# Reading a Binder One Mutation at a Time

Our target is an anti-sigma regulatory factor (Ser/Thr protein kinase) from Thermomonosporaceae, and the sequence shown may be one domain of it.

Target sequence: MNTDAGTRSTGRRKTTRTIGAAVSETSTDEPEHGWRVDLPGTAEAVSLLRGWVRLVLTDVPQHVDAFELIASEYGTNALWHTASGGPGGRIRVELGVTADRIRLAVHDDGAPTASSKWAPECPDDHGRGLMLVAALADEHGRHATPTGHVAWAAINR

Starting binder: QKEEIEKLQKQIRKIFKEIEKLLPPDMSLEGIAFANLEKLNKKLLEKRLRAAKEFKKLMQRNKKKLEKRKKKEKKEKKQ

Computed backbone of the complex, before any changes:
């Protein structure tokens, strides 16, 4: 299923070759701190994701509650509505903090395959999560990747 | 005051190492070692320490839950 193919076009984006995240001295598009977590697609992992967000954002307490909720909504969506919740499924999360912006991105494994029979009825999905993200974030979006989709949200500092 | 800050930094680094030891084989954390503790004041270090302790507890609980679930699944498959 095609999703929004929006091309992110920022002004001066520098191409920097680095080993490991957060090592480069970078343009304004790169985080001062970058954290990543790679999780199985389980409810227990989504619970850990909330705690991880609180740990990472201790320096930015005014936004931690918002990002904790956003991470929960995106993680739950990955769990219930994508192959991330099926056998071998993954949820990969990136959280970046710059002087100007905090950005959370949740990568999922894309649409469930026919061989994945994990997709039970989501027990209370009224679209409330997307409305919550729109209310909390200054920007948000979702786009396709080679291995699935990424859902992201950002709050300006 | 400098000794208190260094003690907090040492405690936080110790908990990060414990968190890394608690990681299940199907989970990875990157970037936690890049936390710049030297630039944080005492108040922020205290908050970081509390958050790290809570995350460690959460990981311990989830590890116990996963171990119980795996034991139950093995028993049911044998029967």
């Amino acid at each position: 299923m095609n999703t929004d193919a929006g091309t992110r076009s920022t002004g001066r984006r520098k191409t920097t070759r680095t080993i490991g995240a957060a090592v480069s001295e970078t343009s304004t598009d790169e985080p001062e701190h970058g954290w990543r977590v790679d999780l199985p697609g389980t409810a227990e992992a989504v619970s850990l994701l909330r705690g991880w967000v609180r740990l990472v954002l201790t320096d930015v307490p005014q936004h931690v509650d918002a990002f904790e909720l956003i991470a929960s909504e995106y993680g739950t969506n990955a769990l219930w509505h994508t192959a991330s919740g099926g056998p071998g499924g993954r949820i990969r999360v990136e959280l970046g903090v710059t002087a100007d912006r905090i950005r959370l991105a949740v990568h999922d494994d894309g649409a469930p395959t026919a061989s994945s029979k994990w997709a039970p009825e989501c027990p209370d999905d009224h679209g409330r999560g997307l409305m919550l993200v729109a209310a909390l974030a200054d920007e948000h979006g979702r786009h396709a990747t080679p291995t699935g989709h990424v859902a992201w949200a950002a709050i300006n500092r | 005051q400098k000794e208190e800050i260094e003690k907090l930094q040492k405690q936080i680094r110790k908990i990060f190492k414990e968190i890394e030891k608690l990681l299940p084989p199907d989970m990875s954390l990157e970037g936690i070692a890049f936390a710049n503790l030297e630039k944080l004041n005492k108040k922020l270090l205290e908050k970081r320490l509390r958050a790290a302790k809570e995350f460690k507890k959460l990981m311990q609980r989830n590890k116990k839950k996963l171990e119980k679930r795996k034991k139950k699944e093995k028993k049911e498959k044998k029967q």

Nothing here has been measured in a lab: the structures are computed, and each effect is called from a structure prediction model's own interface score.

## 1. N62E

The first mutation is N62E, in the binder's second helix. The design is predicted to bind better than the starting binder, so it becomes the parent.

N62 rests against the target's L48. E62 still touches L48, and adds contacts with the target's E44 and S47, including a hydrogen bond to S47. Charge doesn't explain the gain, since E62 and the target's E44 are both negative. The wider contact may help, but this one comparison can't say which part matters.

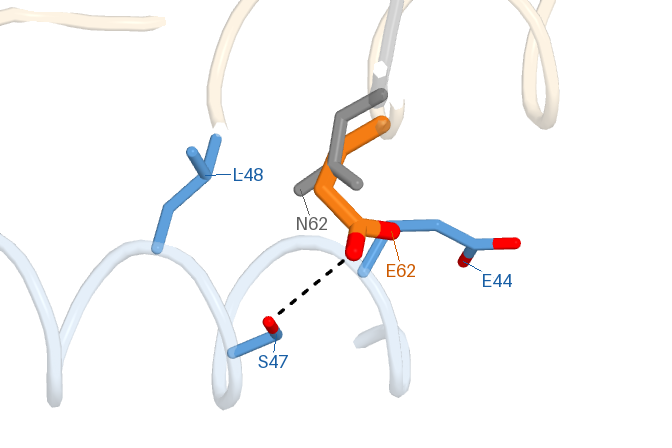
N62E, with the old side chain in gray, the new one in orange and the target's E44, S47 and L48 in blue. These views use one predicted model apiece and draw its polar contacts as dashes; only those that persist from model to model count as bonds in the text.

## 2. I32L + R48K + A51M

Next come three mutations together: I32L in a binder loop, with R48K and A51M in helix 2. The design scores above the parent and replaces it.

R48 has a salt bridge with the target's D59 and a hydrogen bond to T58. K48 keeps the salt bridge, and its side chain now hydrogen-bonds to the backbone of the target's L55 and V56. M51 keeps A51's contact with L55 and adds T58, while L32 only grazes W35 and L55. Keeping a positive charge opposite D59 plausibly suits this spot, but the three mutations share the credit.

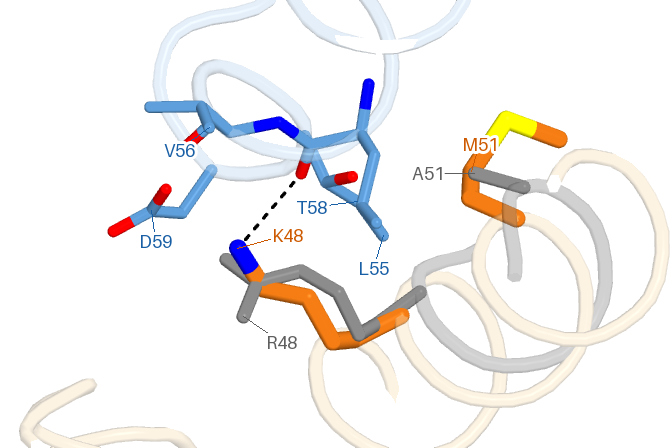
R48K and A51M, beside the target's L55, V56, T58 and D59.

## 3. S28P + E30Y + K48S

Here S28P and E30Y fall in the binder's strand, and K48S in helix 2. The design is predicted to bind far worse, and the parent stays.

In the parent, S28 and E30 pair backbone to backbone with the target's D38 and R36. Both pairings are gone: P28's backbone bonds to R90 instead, and Y30 makes only slight contact with D38 and R90. S48 has no charge to offer D59 and sits against W35 in a different pose. Proline is a poor fit for strand pairing, which may contribute, but the trio can't be separated.

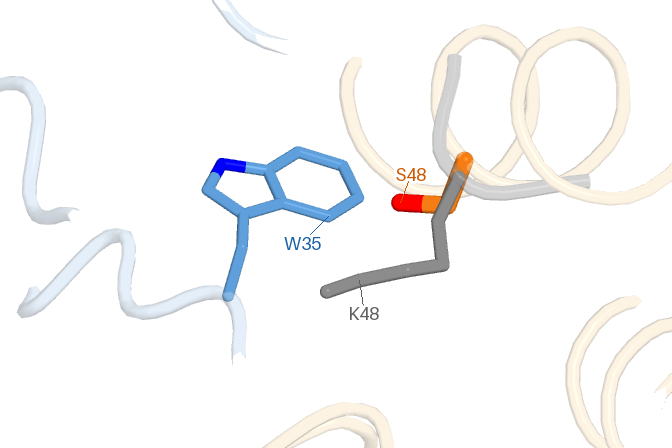
K48S, with the old binder laid onto the new pose, beside the target's W35.

## 4. E62T

Back to helix 2, with E62T alone. The design scores about level with the parent, which is kept.

T62 holds on to the target's E44 but loses S47, with its hydrogen bond, and L48. Elsewhere, the binder's L66 lets go of E44 and E30 gains contact with R36. So the hydrogen bond to S47 is probably not essential here: a shorter, uncharged side chain does about as well by the score.

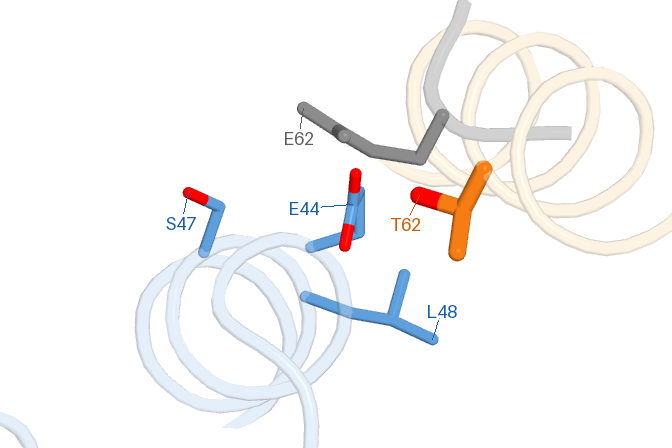
E62T, beside the target's E44, S47 and L48.

## 5. G31S + L44Q + E62D

This design carries G31S in a loop, plus L44Q and E62D in helix 2. It is far inferior to the parent by the score, and is not carried forward.

S31 keeps the backbone hydrogen bond to the target's W35. Q44 has only a faint contact with D59, where L44 rests firmly. D62 reaches L48 but no longer E44 or S47, and K48 loses its bond to V56's backbone. The shorter D62 may simply reach less, yet T62 also lost contacts at little cost, so the size of this drop isn't explained by position 62 alone.

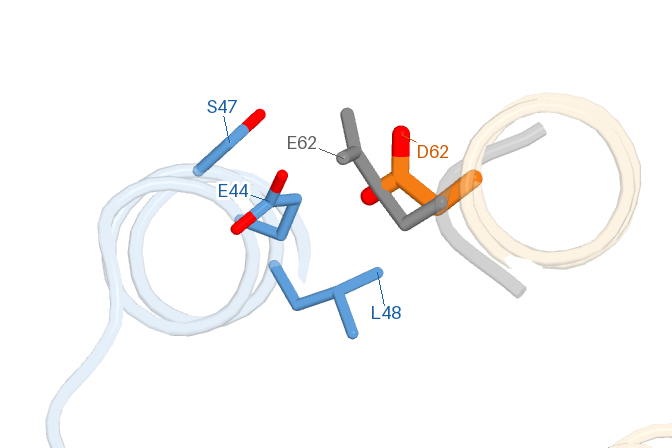
E62D, beside the target's E44, S47 and L48.

## 6. K47L

One mutation now, K47L in helix 2. The predicted loss is large, and the parent stays.

K47 lies against the target's T58. With L47, the model no longer places the binder reliably, so there are no new contacts to compare. A greasy side chain may be a poor exchange for a polar one beside T58, but that modest contact hardly accounts for so large an effect.

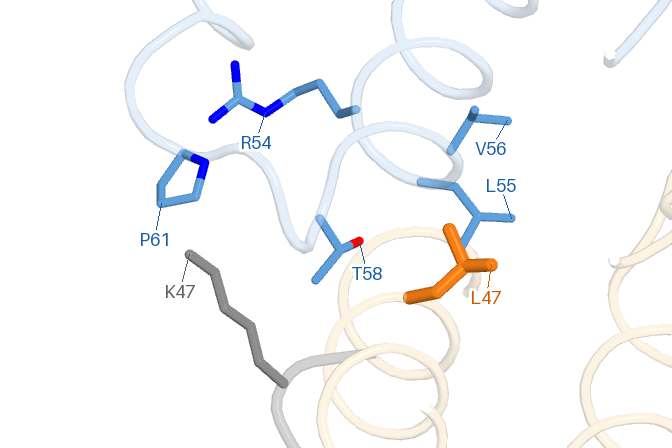
K47L, laid onto the earlier design's pose, near the target's R54, L55, V56, T58 and P61.

## 7. L29F + F55L + L58A

Three hydrophobic positions change: L29F in the strand, and F55L and L58A in helix 2. The design is predicted to bind far worse than the parent, which remains.

F29 keeps the target's V37 and even gains W52. But F55 touches L48, G51, W52 and L55, while L55 in the binder keeps only W52. A58 is left with a trace of L58's contact with L48. Trimming two side chains against a greasy patch probably costs more than F29 adds, though the mutations aren't tested apart.

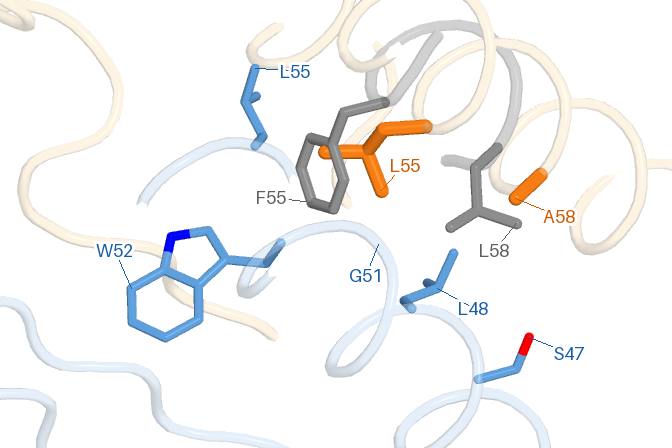
F55L and L58A, beside the target's S47, L48, G51, W52 and L55.

## 8. K21A

K21A sits in the binder's first helix. By the score, nothing much changes, and the parent is kept.

Neither K21 nor A21 has a lasting contact with the target. Removing a long, charged side chain that isn't at the interface would be expected to matter little, and that is what the model shows.

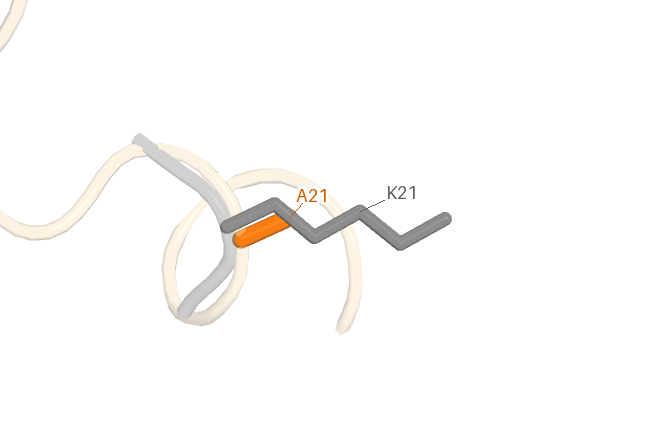
K21A, with no target residue close enough to be drawn.

## 9. L29F + E30V + E62K

This time it is L29F and E30V in the strand, with E62K in helix 2. The design scores far below the parent and is dropped.

F29 again touches the target's V37 and W52. V30 keeps the backbone pairing with R36 and adds side-chain contact. K62 retains L48 but loses E44 and S47, and K65 and L66 also come away from E44. The thinner contact around E44 may be part of the loss. It isn't simple charge, since a lysine should suit a glutamate.

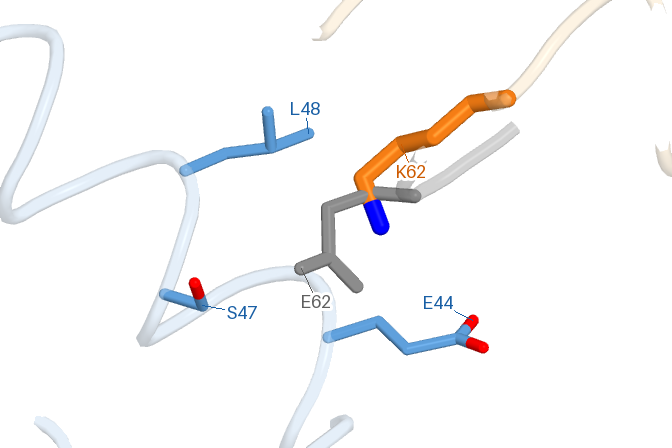
E62K, beside the target's E44, S47 and L48.

## 10. A52P + E62K + L66M

All three mutations, A52P, E62K and L66M, lie in helix 2. The result is a large predicted loss, and the parent holds.

In the parent, A52 lightly touches the target's L55, while E62 and L66 both rest against E44. None of the replacements can be placed with confidence. Proline disrupts helices, so A52P is a plausible culprit, but this design doesn't isolate it.

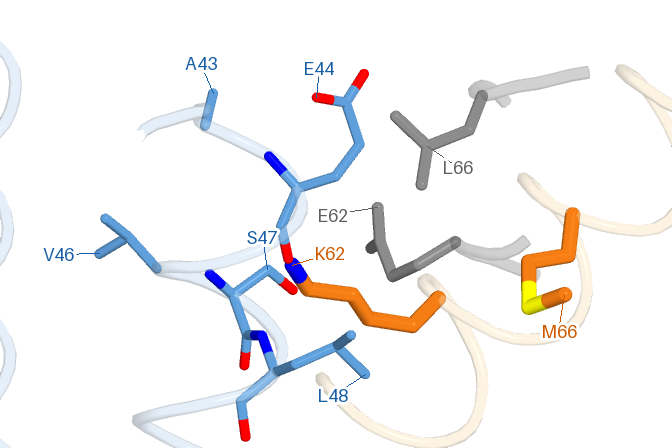
E62K and L66M, laid onto the earlier design's pose, near the target's A43, E44, V46, S47 and L48.

## 11. K47R + L58F + L66F

Helix 2 again, with K47R, L58F and L66F. The design is predicted to bind far worse, so the parent is unchanged.

R47 keeps its contact with the target's T58, and F58 adds S47 to L48. F66, however, loses E44, E62 loses both E44 and its bond to S47, and M51 leaves L55. Two bulky aromatic rings may crowd their neighbors: more size at one position doesn't guarantee more contact overall.

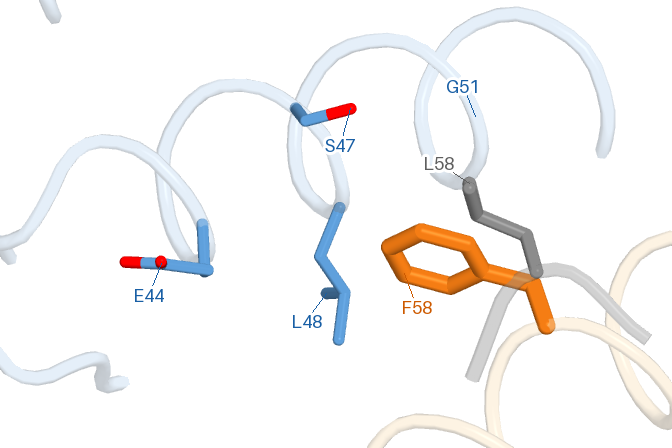
L58F, beside the target's E44, S47, L48 and G51.

## 12. F16E + L32M + R69Q

The mutations are F16E in helix 1, L32M in a loop and R69Q in helix 2. The score falls far below the parent's, and the parent stays.

F16 rests against the target's L55, and R69 forms a salt bridge with E44. The new side chains have no dependable placement. A charged glutamate is a poor match for greasy L55, and a neutral glutamine can't replace the salt bridge. Either could contribute.

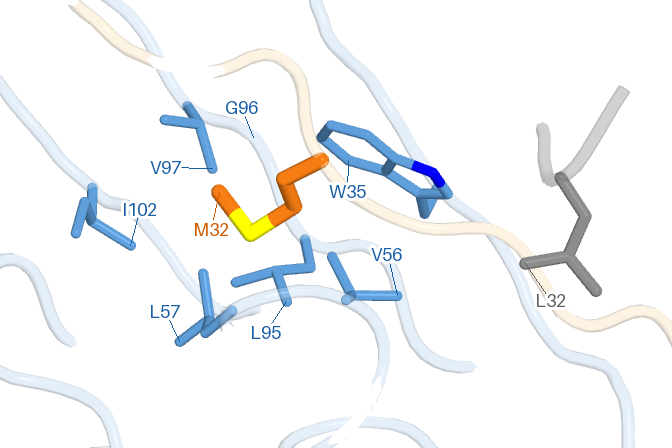
L32M, laid onto the earlier design's pose, near the target's W35, V56, L57, L95, G96, V97 and I102.

## 13. D26N + L29K + K48H

We now change D26N in a loop, L29K in the strand and K48H in helix 2. The design is far inferior by the score, and the parent remains.

D26 touches the target's P40 and makes a backbone hydrogen bond to R90; L29 covers V37; K48 bridges to D59. The model gives no trustworthy pose for the replacements. Putting a charged lysine against greasy V37 is a likely handicap, though not an isolated one.

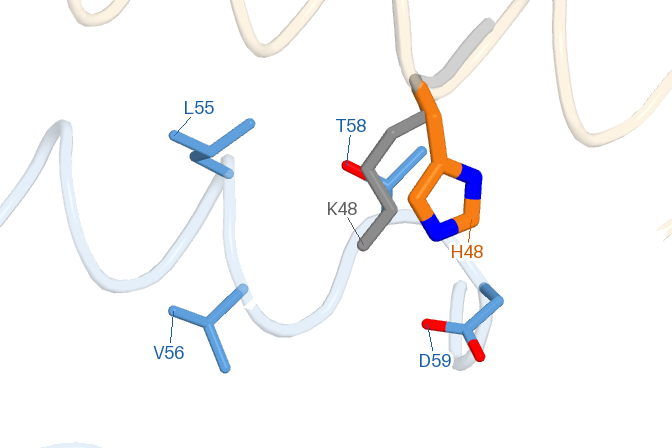
K48H, laid onto the earlier design's pose, near the target's L55, V56, T58 and D59.

## 14. K47D

Position 47 returns, with K47D alone. The design is roughly equal to the parent by the score, and the parent is kept.

D47 makes only marginal contact with the target's T58, and E30 gains contact with R36. Reversing the charge changes little, so a positive charge is probably not what matters at 47. Staying polar may be enough.

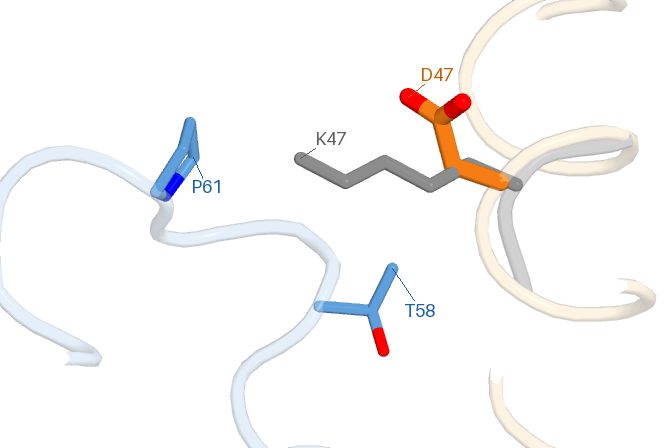
K47D, beside the target's T58 and P61.

## 15. D26Y + K48N + E62K

This design combines D26Y in a loop with K48N and E62K in helix 2. It is predicted to bind far worse, and the parent stays.

The pose is too uncertain to read new contacts. What is put at risk is clear: D26's contacts with the target's P40 and R90, K48's salt bridge with D59, and E62's contacts with E44, S47 and L48. Neutral N48 can't form that salt bridge, which may be one factor among three.

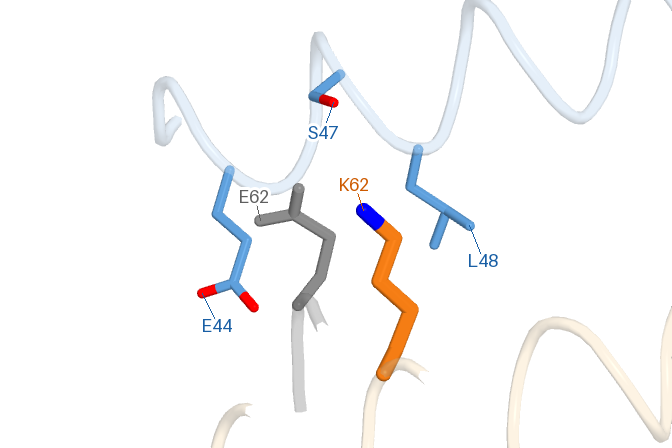
E62K, beside the target's E44, S47 and L48.

## 16. K47F + K48E + K65Q

Three helix 2 lysines change: K47F, K48E and K65Q. The predicted loss is large, and the parent is retained.

K47 touches the target's T58, K48 pairs with D59, and K65 lies against E44. The model settles on no reliable arrangement for the new trio. E48 would set a negative charge near negative D59, a probable source of trouble, but its share is unknown.

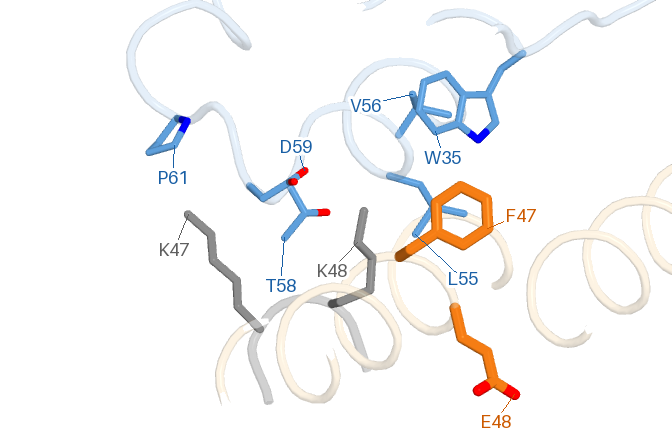
K47F and K48E, laid onto the earlier design's pose, near the target's W35, L55, V56, T58, D59 and P61.

## 17. I15T + M51A + K70R

I15T is in helix 1; M51A and K70R are in helix 2. The score barely moves, and the parent is kept.

Positions 15 and 70 have no lasting target contact before or after. A51 keeps the target's L55 but gives up T58, which K47 also leaves, while E30 gains R36. The extra reach of M51 is apparently not essential in this setting.

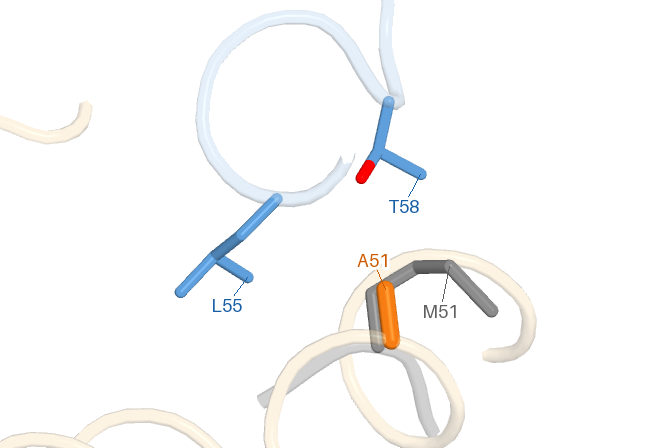
M51A, beside the target's L55 and T58.

## 18. G31N

G31N is a single loop mutation. The design scores about the same as the parent, which stays.

N31 keeps the backbone hydrogen bond to the target's W35, while its side chain touches W35 and bonds to G34's backbone. Against that, K48 loses its bond to V56's backbone. The gains and the loss may offset each other.

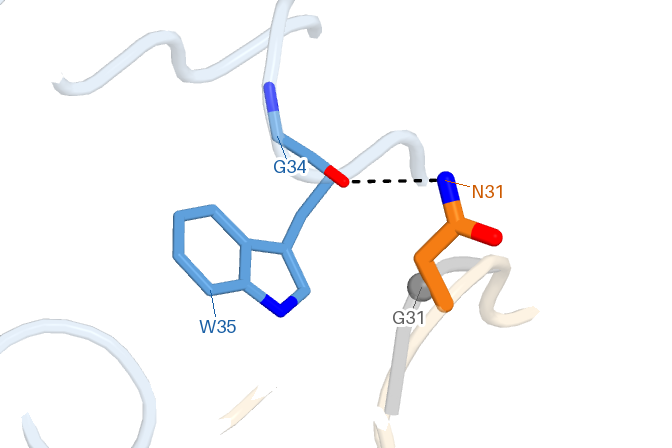
G31N, beside the target's G34 and W35.

## 19. E30Y + A35M + E62F

The mutations are E30Y in the strand, A35M in a loop and E62F in helix 2. The design is predicted to bind better than the parent, and takes its place.

Y30 keeps the backbone pairing with the target's R36 and now rests against it too. M35 reaches W35 and V56, where A35 touches nothing. F62 gives up S47 but covers L39, P40, E44 and L48. The pose shifts, and R69 gains T42. More hydrophobic cover probably helps, but no single mutation earns the credit.

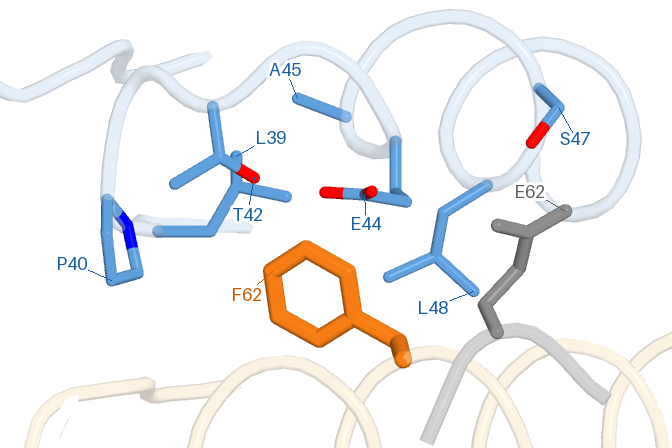
E62F, beside the target's L39, P40, T42, E44, A45, S47 and L48.

This last design is the overall best, with a large predicted gain over the starting binder.

Final binder: QKEEIEKLQKQIRKIFKEIEKLLPPDMSLYGLAFMNLEKLNKKLLEKKLRMAKEFKKLMQRFKKKLEKRKKKEKKEKKQ

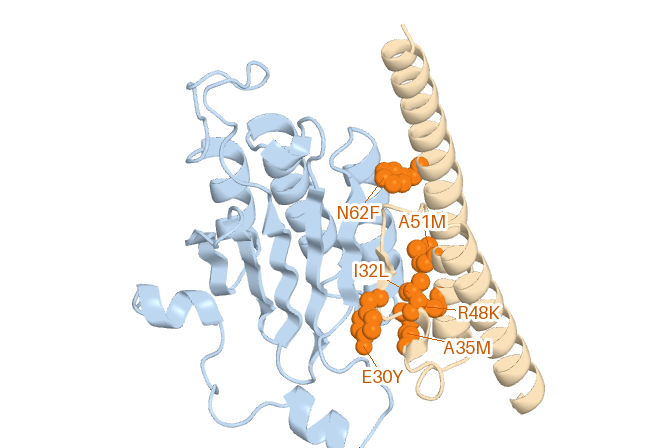
The whole final complex, with the target in pale blue, the binder in pale orange and the side chains that differ from the start as orange spheres.

## What this target wants from a binder

The predictions favor a strand that pairs with the target's edge: S28 with D38, and position 30 with R36. Proline at 28 appears only in a failing combination. Tyrosine at 30 appears in both a losing and a winning one, so its value depends on its company.

Next, the predictions favor greasy side chains over the target's L48, W52 and L55, supplied by F16, F55, L58 and M59, with L29 on V37. Shrinking or charging these positions always coincides with large losses, as does enlarging L29 or L58, though never in isolation.

At 48, a positive side chain opposite D59 looks best: every neutral or negative replacement, and histidine, sits in a far worse design, always with other mutations. At 47, aspartate is tolerated and leucine is not, which favors staying polar.

Position 62 is adaptable. Glutamate and threonine score alike, and phenylalanine belongs to the best design, while lysine and aspartate appear only in poor combinations. Near E44, K65 and R69 offer matching positive charge. M35 adds cover on W35 and V56, and position 31 accepts asparagine.

Above all, the predictions advise against proline within helix 2, and against judging a mutation by its contact gains alone: F29 and F58 both gain contacts in designs that score far worse.